Engineer: What is the starting design, and how does it sit on the target? These are the sequences.

The target, a RidA family protein: MPDAIQHHNPDGLFKSPAFSQVVTTQGPGKTIYIGGQNAVNASGDIVGGGDIALQTDQAMRNLLTALAHCGATFADVVKVSVYLVHGQDVRRAYQAAQKHMANQGPPPVVTGLMVAALANPGFLVEIEAIAYLPA

The starting nanobody: EVQLVESGGGLVQAGGSLRLSCAASGFTVDDNLIGWYRQAPGKQRVVVASIYMDGSTWYPDSVKGRFTISRDNAKNTVYLQMNSLKPEDTAVYYCAKLDFFFGNASTHWGQGTQVTVSS

Predicted starting complex, target first:
Amino acid sequence: MPDAIQHHNPDGLFKSPAFSQVVTTQGPGKTIYIGGQNAVNASGDIVGGGDIALQTDQAMRNLLTALAHCGATFADVVKVSVYLVHGQDVRRAYQAAQKHMANQGPPPVVTGLMVAALANPGFLVEIEAIAYLPA
Amino acid sequence: EVQLVESGGGLVQAGGSLRLSCAASGFTVDDNLIGWYRQAPGKQRVVVASIYMDGSTWYPDSVKGRFTISRDNAKNTVYLQMNSLKPEDTAVYYCAKLDFFFGNASTHWGQGTQVTVSS
């Protein structure tokens, strides 16, 4: 079968090992949209206090839980969007997230933003994703 | 001011080895993603090695097994060990501080060092 998921880094765009510039999906399969995950546990409590690394760890654990519900892992993610409250340490957030990411195969496309606030003022990070499982 | 200074390039016969150095200032190499790129004449710069903040490394298939990136945090320096060099490895090699955190961002480049591999 033709590859259902292809990662592209076109000439003329900057090439980085940390992300793909483009991902295409085609053919029969399941597209999984995971809403923004914050540092909140199943009881609704904010986890990690004011620490961006601890909040990112919890948000990533929540993302992985949502993926697992659909029979997916992080390796199936084709797009990640990360929203950090302005002023937070981006490097520490990334380091916390990285331990939950697949270290095999090509990386997803990534959007990262610093924002003035998230919907709950106790949240420092929000992570959403799109995954694809070929049939 | 972020600065990166590459050194260690030169002329080497095919099958030989070279070690490139990238001396960094204005940031710490262990708190940043650092990459080695190369640019052959008329071609776009392409990544040939990277080292992440946690020390993990990545290589494209074209150099995997032949090139090794490493760092010395005390000297704030990143290295590229290049073994089993081929004429196809001839290029200007650049060290880069990659500010990619969650998307495209600015990159700081060194001035580059020429590597020429003769057959």

Analyst: It has no reliably predicted position on the target. All structures and outcomes here are computed, not measured. Residues are numbered sequentially along each chain, not by an antibody scheme.

Engineer: Which way does binding move with Ser56His, in the binder's CDR2?

Analyst: Neither way, by prediction. A small hydroxyl side chain becomes a larger imidazole ring, but neither version has a dependable pose, so there are no contacts to compare.

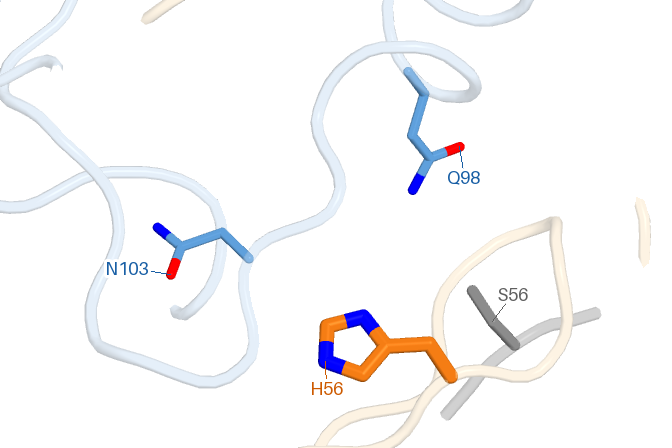
Ser56His near target Gln98 and Asn103, with the old side chain gray, the new one orange and target residues blue. The close-ups each come from a single predicted structure, whose polar contacts are dashed; the text follows the consensus of the predictions, so the two can differ.

Engineer: How does binding shift, if at all, with Thr107Arg in CDR3?

Analyst: It is predicted to shift downward. Arginine puts a long, positive side chain in place of a short, neutral one. With the placement uncertain before and after, contacts can't explain the loss.

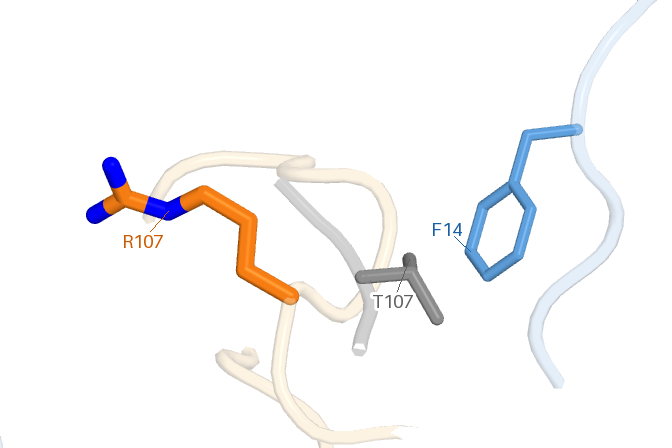
Thr107Arg with target Phe14.

Engineer: Should Phe102Trp, also in CDR3, be avoided?

Analyst: Not necessarily; it is modelled as neutral. The side chain stays aromatic while growing larger, and the binder still finds no clear position.

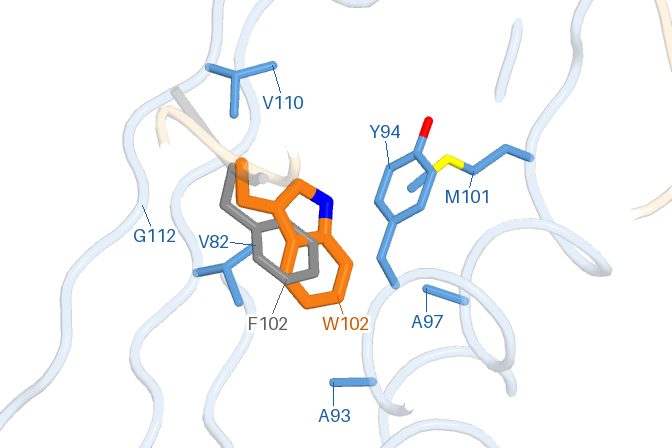
Phe102Trp among target residues including Val82, Ala93, Tyr94 and Ala97.

Engineer: Would Met53Thr in CDR2 be a gain or a loss?

Analyst: A predicted loss. Threonine is shorter and more polar than methionine, so it may offer less hydrophobic surface, though neither pose is firm enough to confirm that.

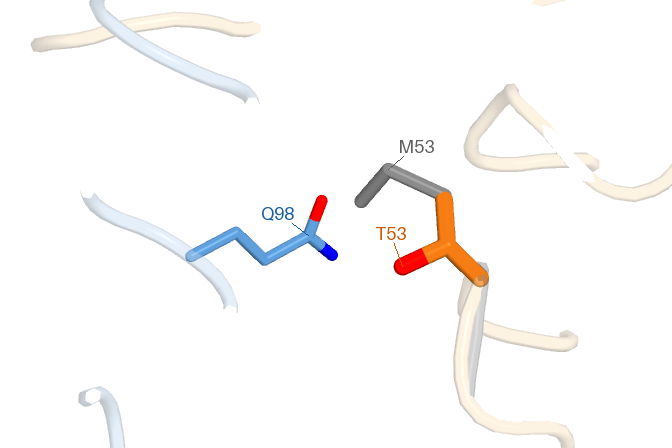
Met53Thr near target Gln98, with the old binder laid onto the new pose.

Engineer: In which direction does Gly103Met take binding?

Analyst: No real change is predicted. This CDR3 position gains a hydrophobic side chain and gives up glycine's backbone freedom, yet the docking remains unresolved.

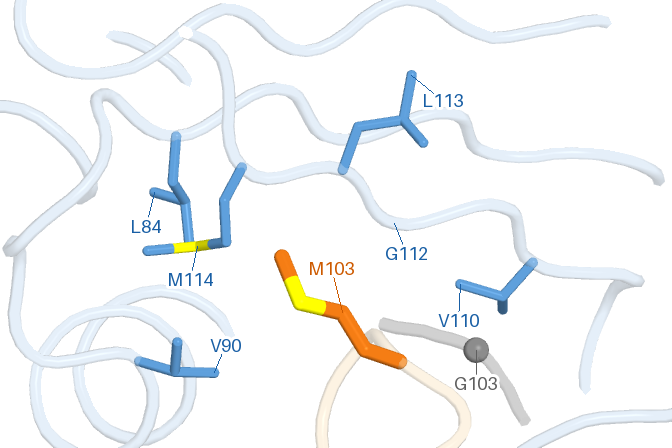
Gly103Met among target residues including Leu84, Val90, Val110 and Met114.

Engineer: Does binding shift with Leu98Phe in CDR3?

Analyst: It shifts downward in the prediction. Both residues are hydrophobic, so the ring's bulk or shape may be the trouble, but there is no trustworthy pose to check.

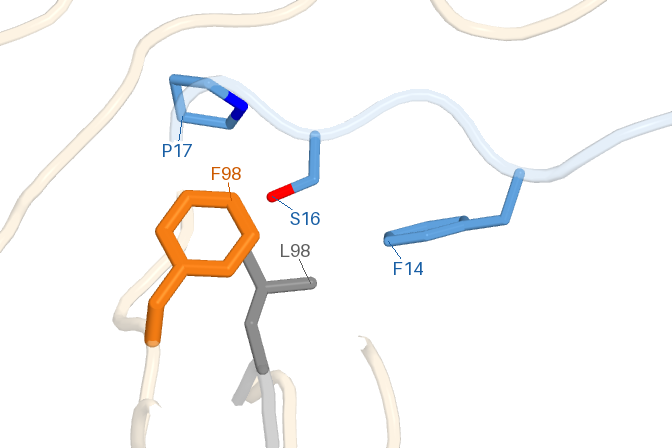
Leu98Phe with target Phe14, Ser16 and Pro17.

Engineer: Is Ser50Ile, in CDR2, one to avoid?

Analyst: Not necessarily; predicted binding stays about level. A small polar residue becomes branched and hydrophobic, with the placement still uncertain. The starting sequence remains the best design so far.

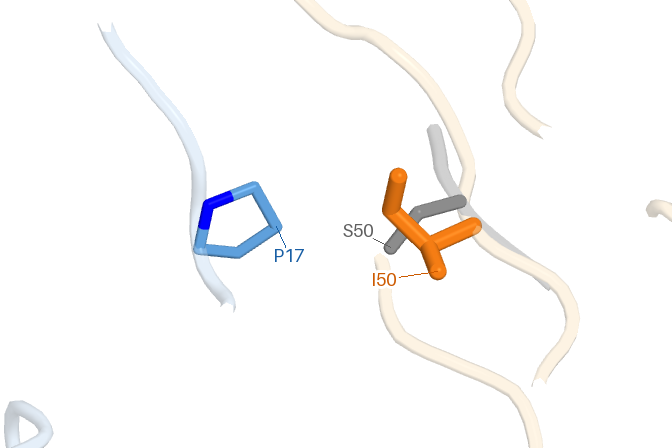
Ser50Ile with target Pro17.

Engineer: Is Tyr52Phe in CDR2 a gain or a loss?

Analyst: A predicted gain, and it becomes the best design so far. The binder now takes a credible pose, with its Phe52 against Pro17 in a target loop. Aromatic faces pair well with proline rings. Since only a hydroxyl is removed, I infer that this spot suits the ring better without its polar tip.

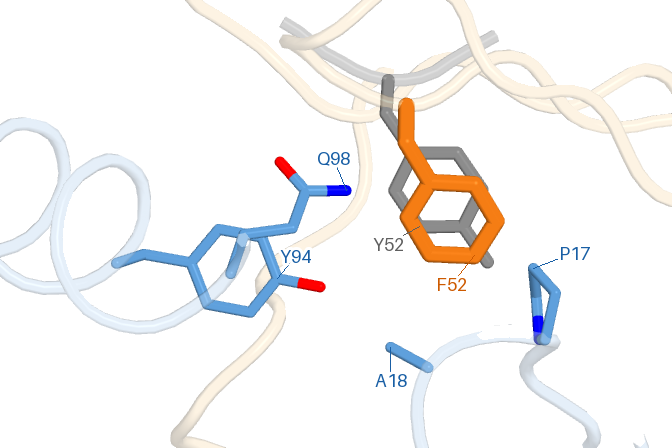
Tyr52Phe with target Pro17, Ala18, Tyr94 and Gln98.

Engineer: With Phe52 carried forward, which way does Trp58Arg in CDR2 move binding?

Analyst: Upward, by prediction, so it is kept too. The tryptophan rests against target Pro17, whereas arginine hydrogen-bonds to that residue's backbone. Its long, flexible side chain is well suited to reaching an exposed carbonyl. Packing also appears elsewhere: binder Leu33 on target Pro17, binder Phe52 on target Ala18, and binder Phe102 on Val82 in a target strand. Some of the benefit may therefore come from better seating overall.

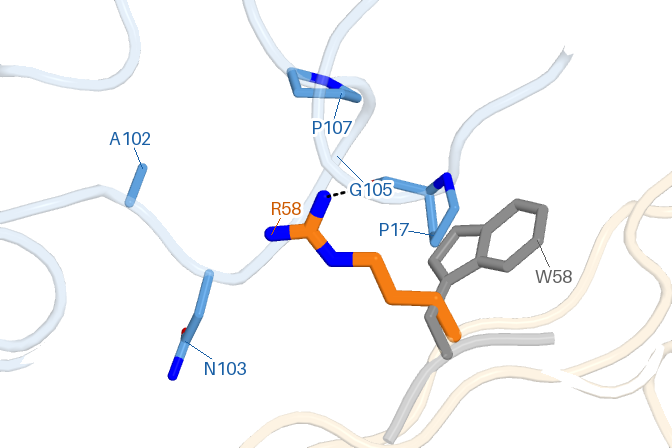
Trp58Arg with target Pro17, Ala102, Asn103, Gly105 and Pro107.

Engineer: On top of Tyr52Phe+Trp58Arg, how does binding shift with Ser50Leu?

Analyst: Predicted binding falls sharply. Binder Ser50 lies against target Pro17, and with leucine there the nanobody no longer has a reliable pose. The likely reason is lack of room. Isoleucine is neutral here in the starting design, but that design has no settled fit to disturb.

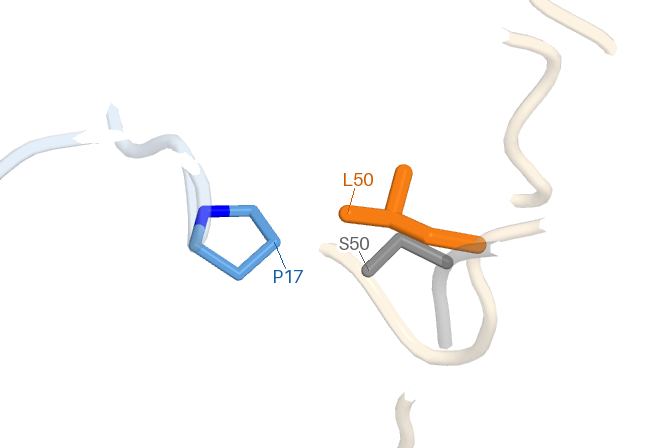
Ser50Leu with target Pro17.

Engineer: Should Leu98Ile be avoided?

Analyst: Not necessarily; the computed outcome is about the same. Either isomer leans on target Pro17, and a new hydrogen bond from binder Asn32 to target Arg91 brings no clear advantage. Given the loss with phenylalanine, a medium aliphatic side chain seems to suit this position. The binder keeps Leu98.

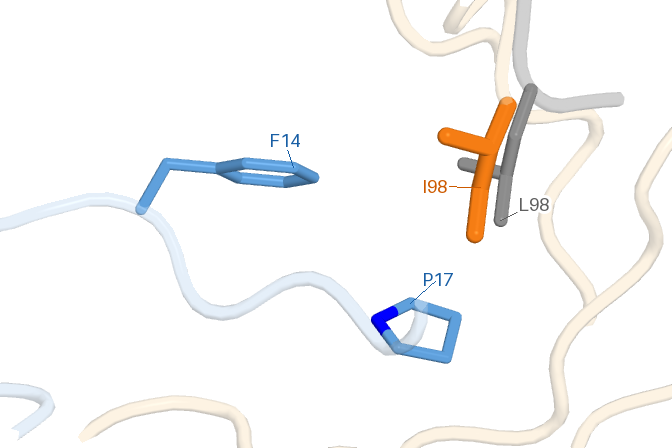
Leu98Ile with target Phe14 and Pro17.

Engineer: Would Ser50Lys be a gain or a loss?

Analyst: A large predicted loss. Where serine touches target Pro17, lysine hydrogen-bonds to target Gln98, and the pose shifts. Binder Leu33 leaves target Pro17 for Tyr94 and Gln95 on the target helix, and the backbone of binder Asp31 bonds to target Arg91. Meanwhile, binder framework residues Tyr37 and Gln44 lose their hydrogen bonds to the target backbone at Lys15 and Gly12, respectively. As with leucine, the larger residue seems not to fit against the loop, and the new helix contacts apparently can't compensate.

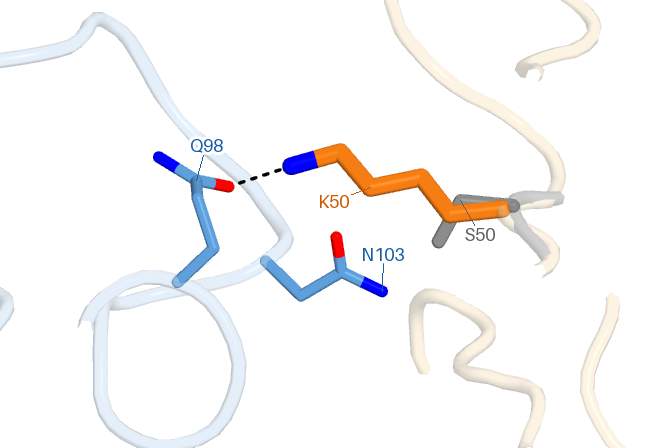
Ser50Lys near target Gln98 and Asn103, with the old binder laid onto the new pose.

Engineer: What direction does binding take with Phe52Ile?

Analyst: Downward, in the prediction. Phenylalanine spans target Pro17, Ala18 and Gln98, linking loop and helix, while isoleucine retains only Gln98. Binder Phe102 also loses its packing on target Val82 and Leu84, although binder Arg58 gains a hydrogen bond to the backbone of target Gly105. The ring may help hold the binder so that CDR3 reaches the target strand.

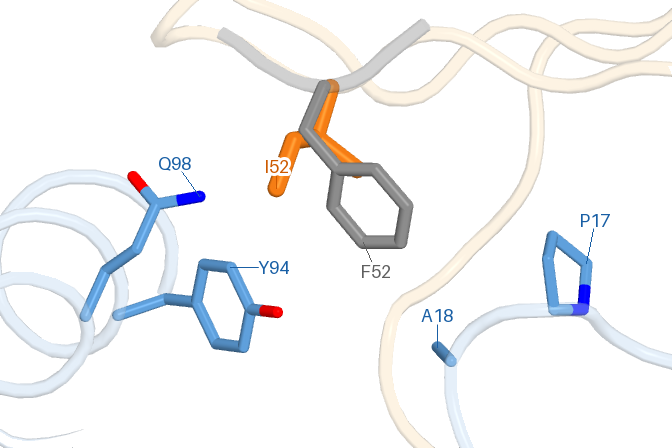
Phe52Ile with target Pro17, Ala18, Tyr94 and Gln98.

Engineer: How does binding shift, if at all, with Phe100Asp in CDR3?

Analyst: It is predicted to shift upward, and the mutation joins the best design so far. Phenylalanine packs against target Phe19; aspartate keeps that contact and adds a hydrogen bond to target Ser16. In the binder's CDR1, Asn32 and the backbone of Asp31 also gain hydrogen bonds to target Arg91. An aromatic pair looks attractive, but this part of the loop appears better served by a short hydrogen-bond acceptor.

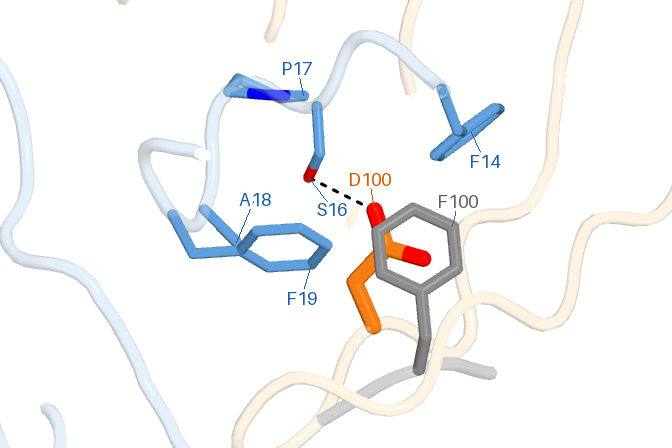
Phe100Asp with target Phe14, Ser16, Pro17, Ala18 and Phe19.

Engineer: With Asp100 in place, should Leu33Gly in CDR1 be avoided?

Analyst: Yes, predicted binding drops. Leucine sits against target Pro17, while glycine only grazes target Gln95, in a different pose. Removing the side chain takes away hydrophobic contact and may also loosen CDR1.

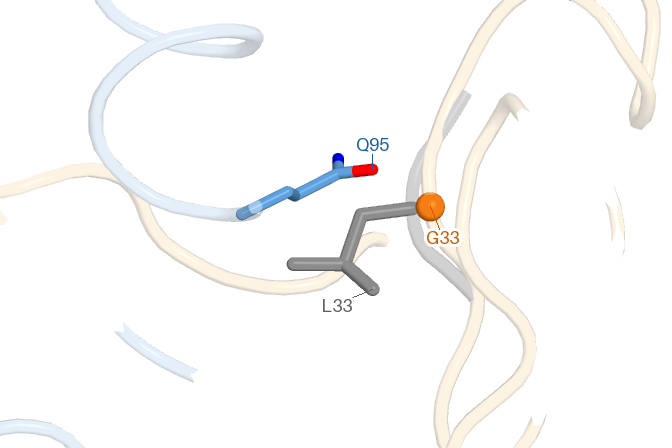
Leu33Gly near target Gln95, with the old binder laid onto the new pose.

Engineer: Is Phe52Ala a gain or a loss?

Analyst: A modelled loss. The ring's contacts with target Pro17 and Ala18 disappear, and alanine scarcely reaches target Gln98. A new hydrogen bond between binder Asp31 and target Gln95 doesn't make up the difference. Alongside the tyrosine and isoleucine results, this suggests a preference for a nonpolar ring broad enough to meet both loop and helix.

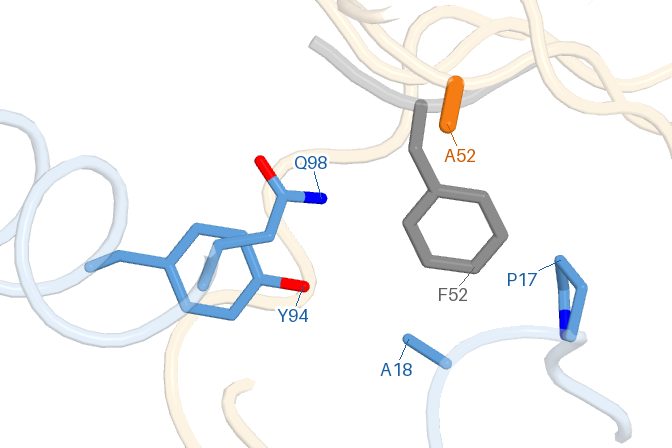
Phe52Ala with target Pro17, Ala18, Tyr94 and Gln98.

Engineer: Which design is best overall?

Analyst: Tyr52Phe+Trp58Arg+Phe100Asp. It is predicted to bind far better than the start, with moderate confidence in the modelled interface.

Its sequence is: EVQLVESGGGLVQAGGSLRLSCAASGFTVDDNLIGWYRQAPGKQRVVVASIFMDGSTRYPDSVKGRFTISRDNAKNTVYLQMNSLKPEDTAVYYCAKLDDFFGNASTHWGQGTQVTVSS

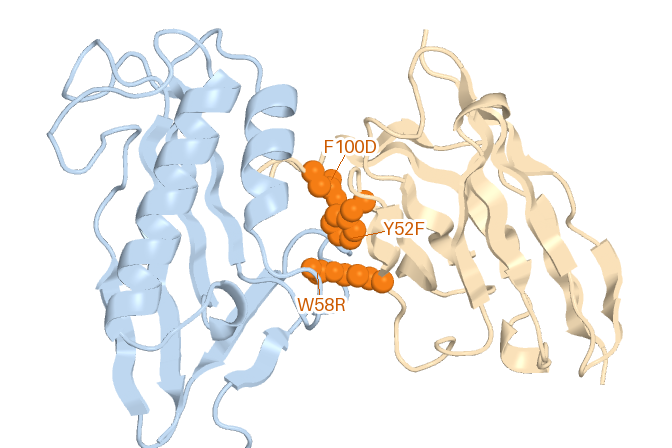
The whole final complex, with the target pale blue, the binder pale orange and the side chains of Tyr52Phe+Trp58Arg+Phe100Asp as orange spheres.

Engineer: So what does this target want from a binder?

Analyst: The predictions favor a close fit around target Pro17, supplied by binder Leu33, Val47, Ser50, Phe52 and Leu98. Within that group, they favor a hydrophobic side chain at 33, a small residue at 50, phenylalanine at 52, and leucine or isoleucine at 98.

Around that center, they favor hydrogen bonds to the target's loops. Binder Arg58 reaches the target backbone at Pro17, Ala102 and Gly105, and binder Asp100 pairs with target Ser16. The binder's framework helps through Tyr37 and Gln44, which bond to the target stretch from Gly12 to Lys15.

The target's helix and strands offer a further hydrophobic patch. Binder Phe102 nestles among target Val82, Leu84, Val90, Ala93, Tyr94 and Ala97 and bonds backbone to backbone with target Gly112, while binder Phe101 and Met53 lie along the helix. Back at the loop, binder Thr107 and Trp109 cover target Phe14. Several of these roles rest on the modelled pose alone.

The predictions argue against leucine or lysine at binder position 50 above all. They also disfavor stripping the side chain from 33, and tyrosine, isoleucine or alanine at 52. With less structural support, they weigh against threonine at 53, phenylalanine at 98 and arginine at 107. Overall, they favor a binder that reaches the helix and strands while keeping its hold on the target's Pro17 loop.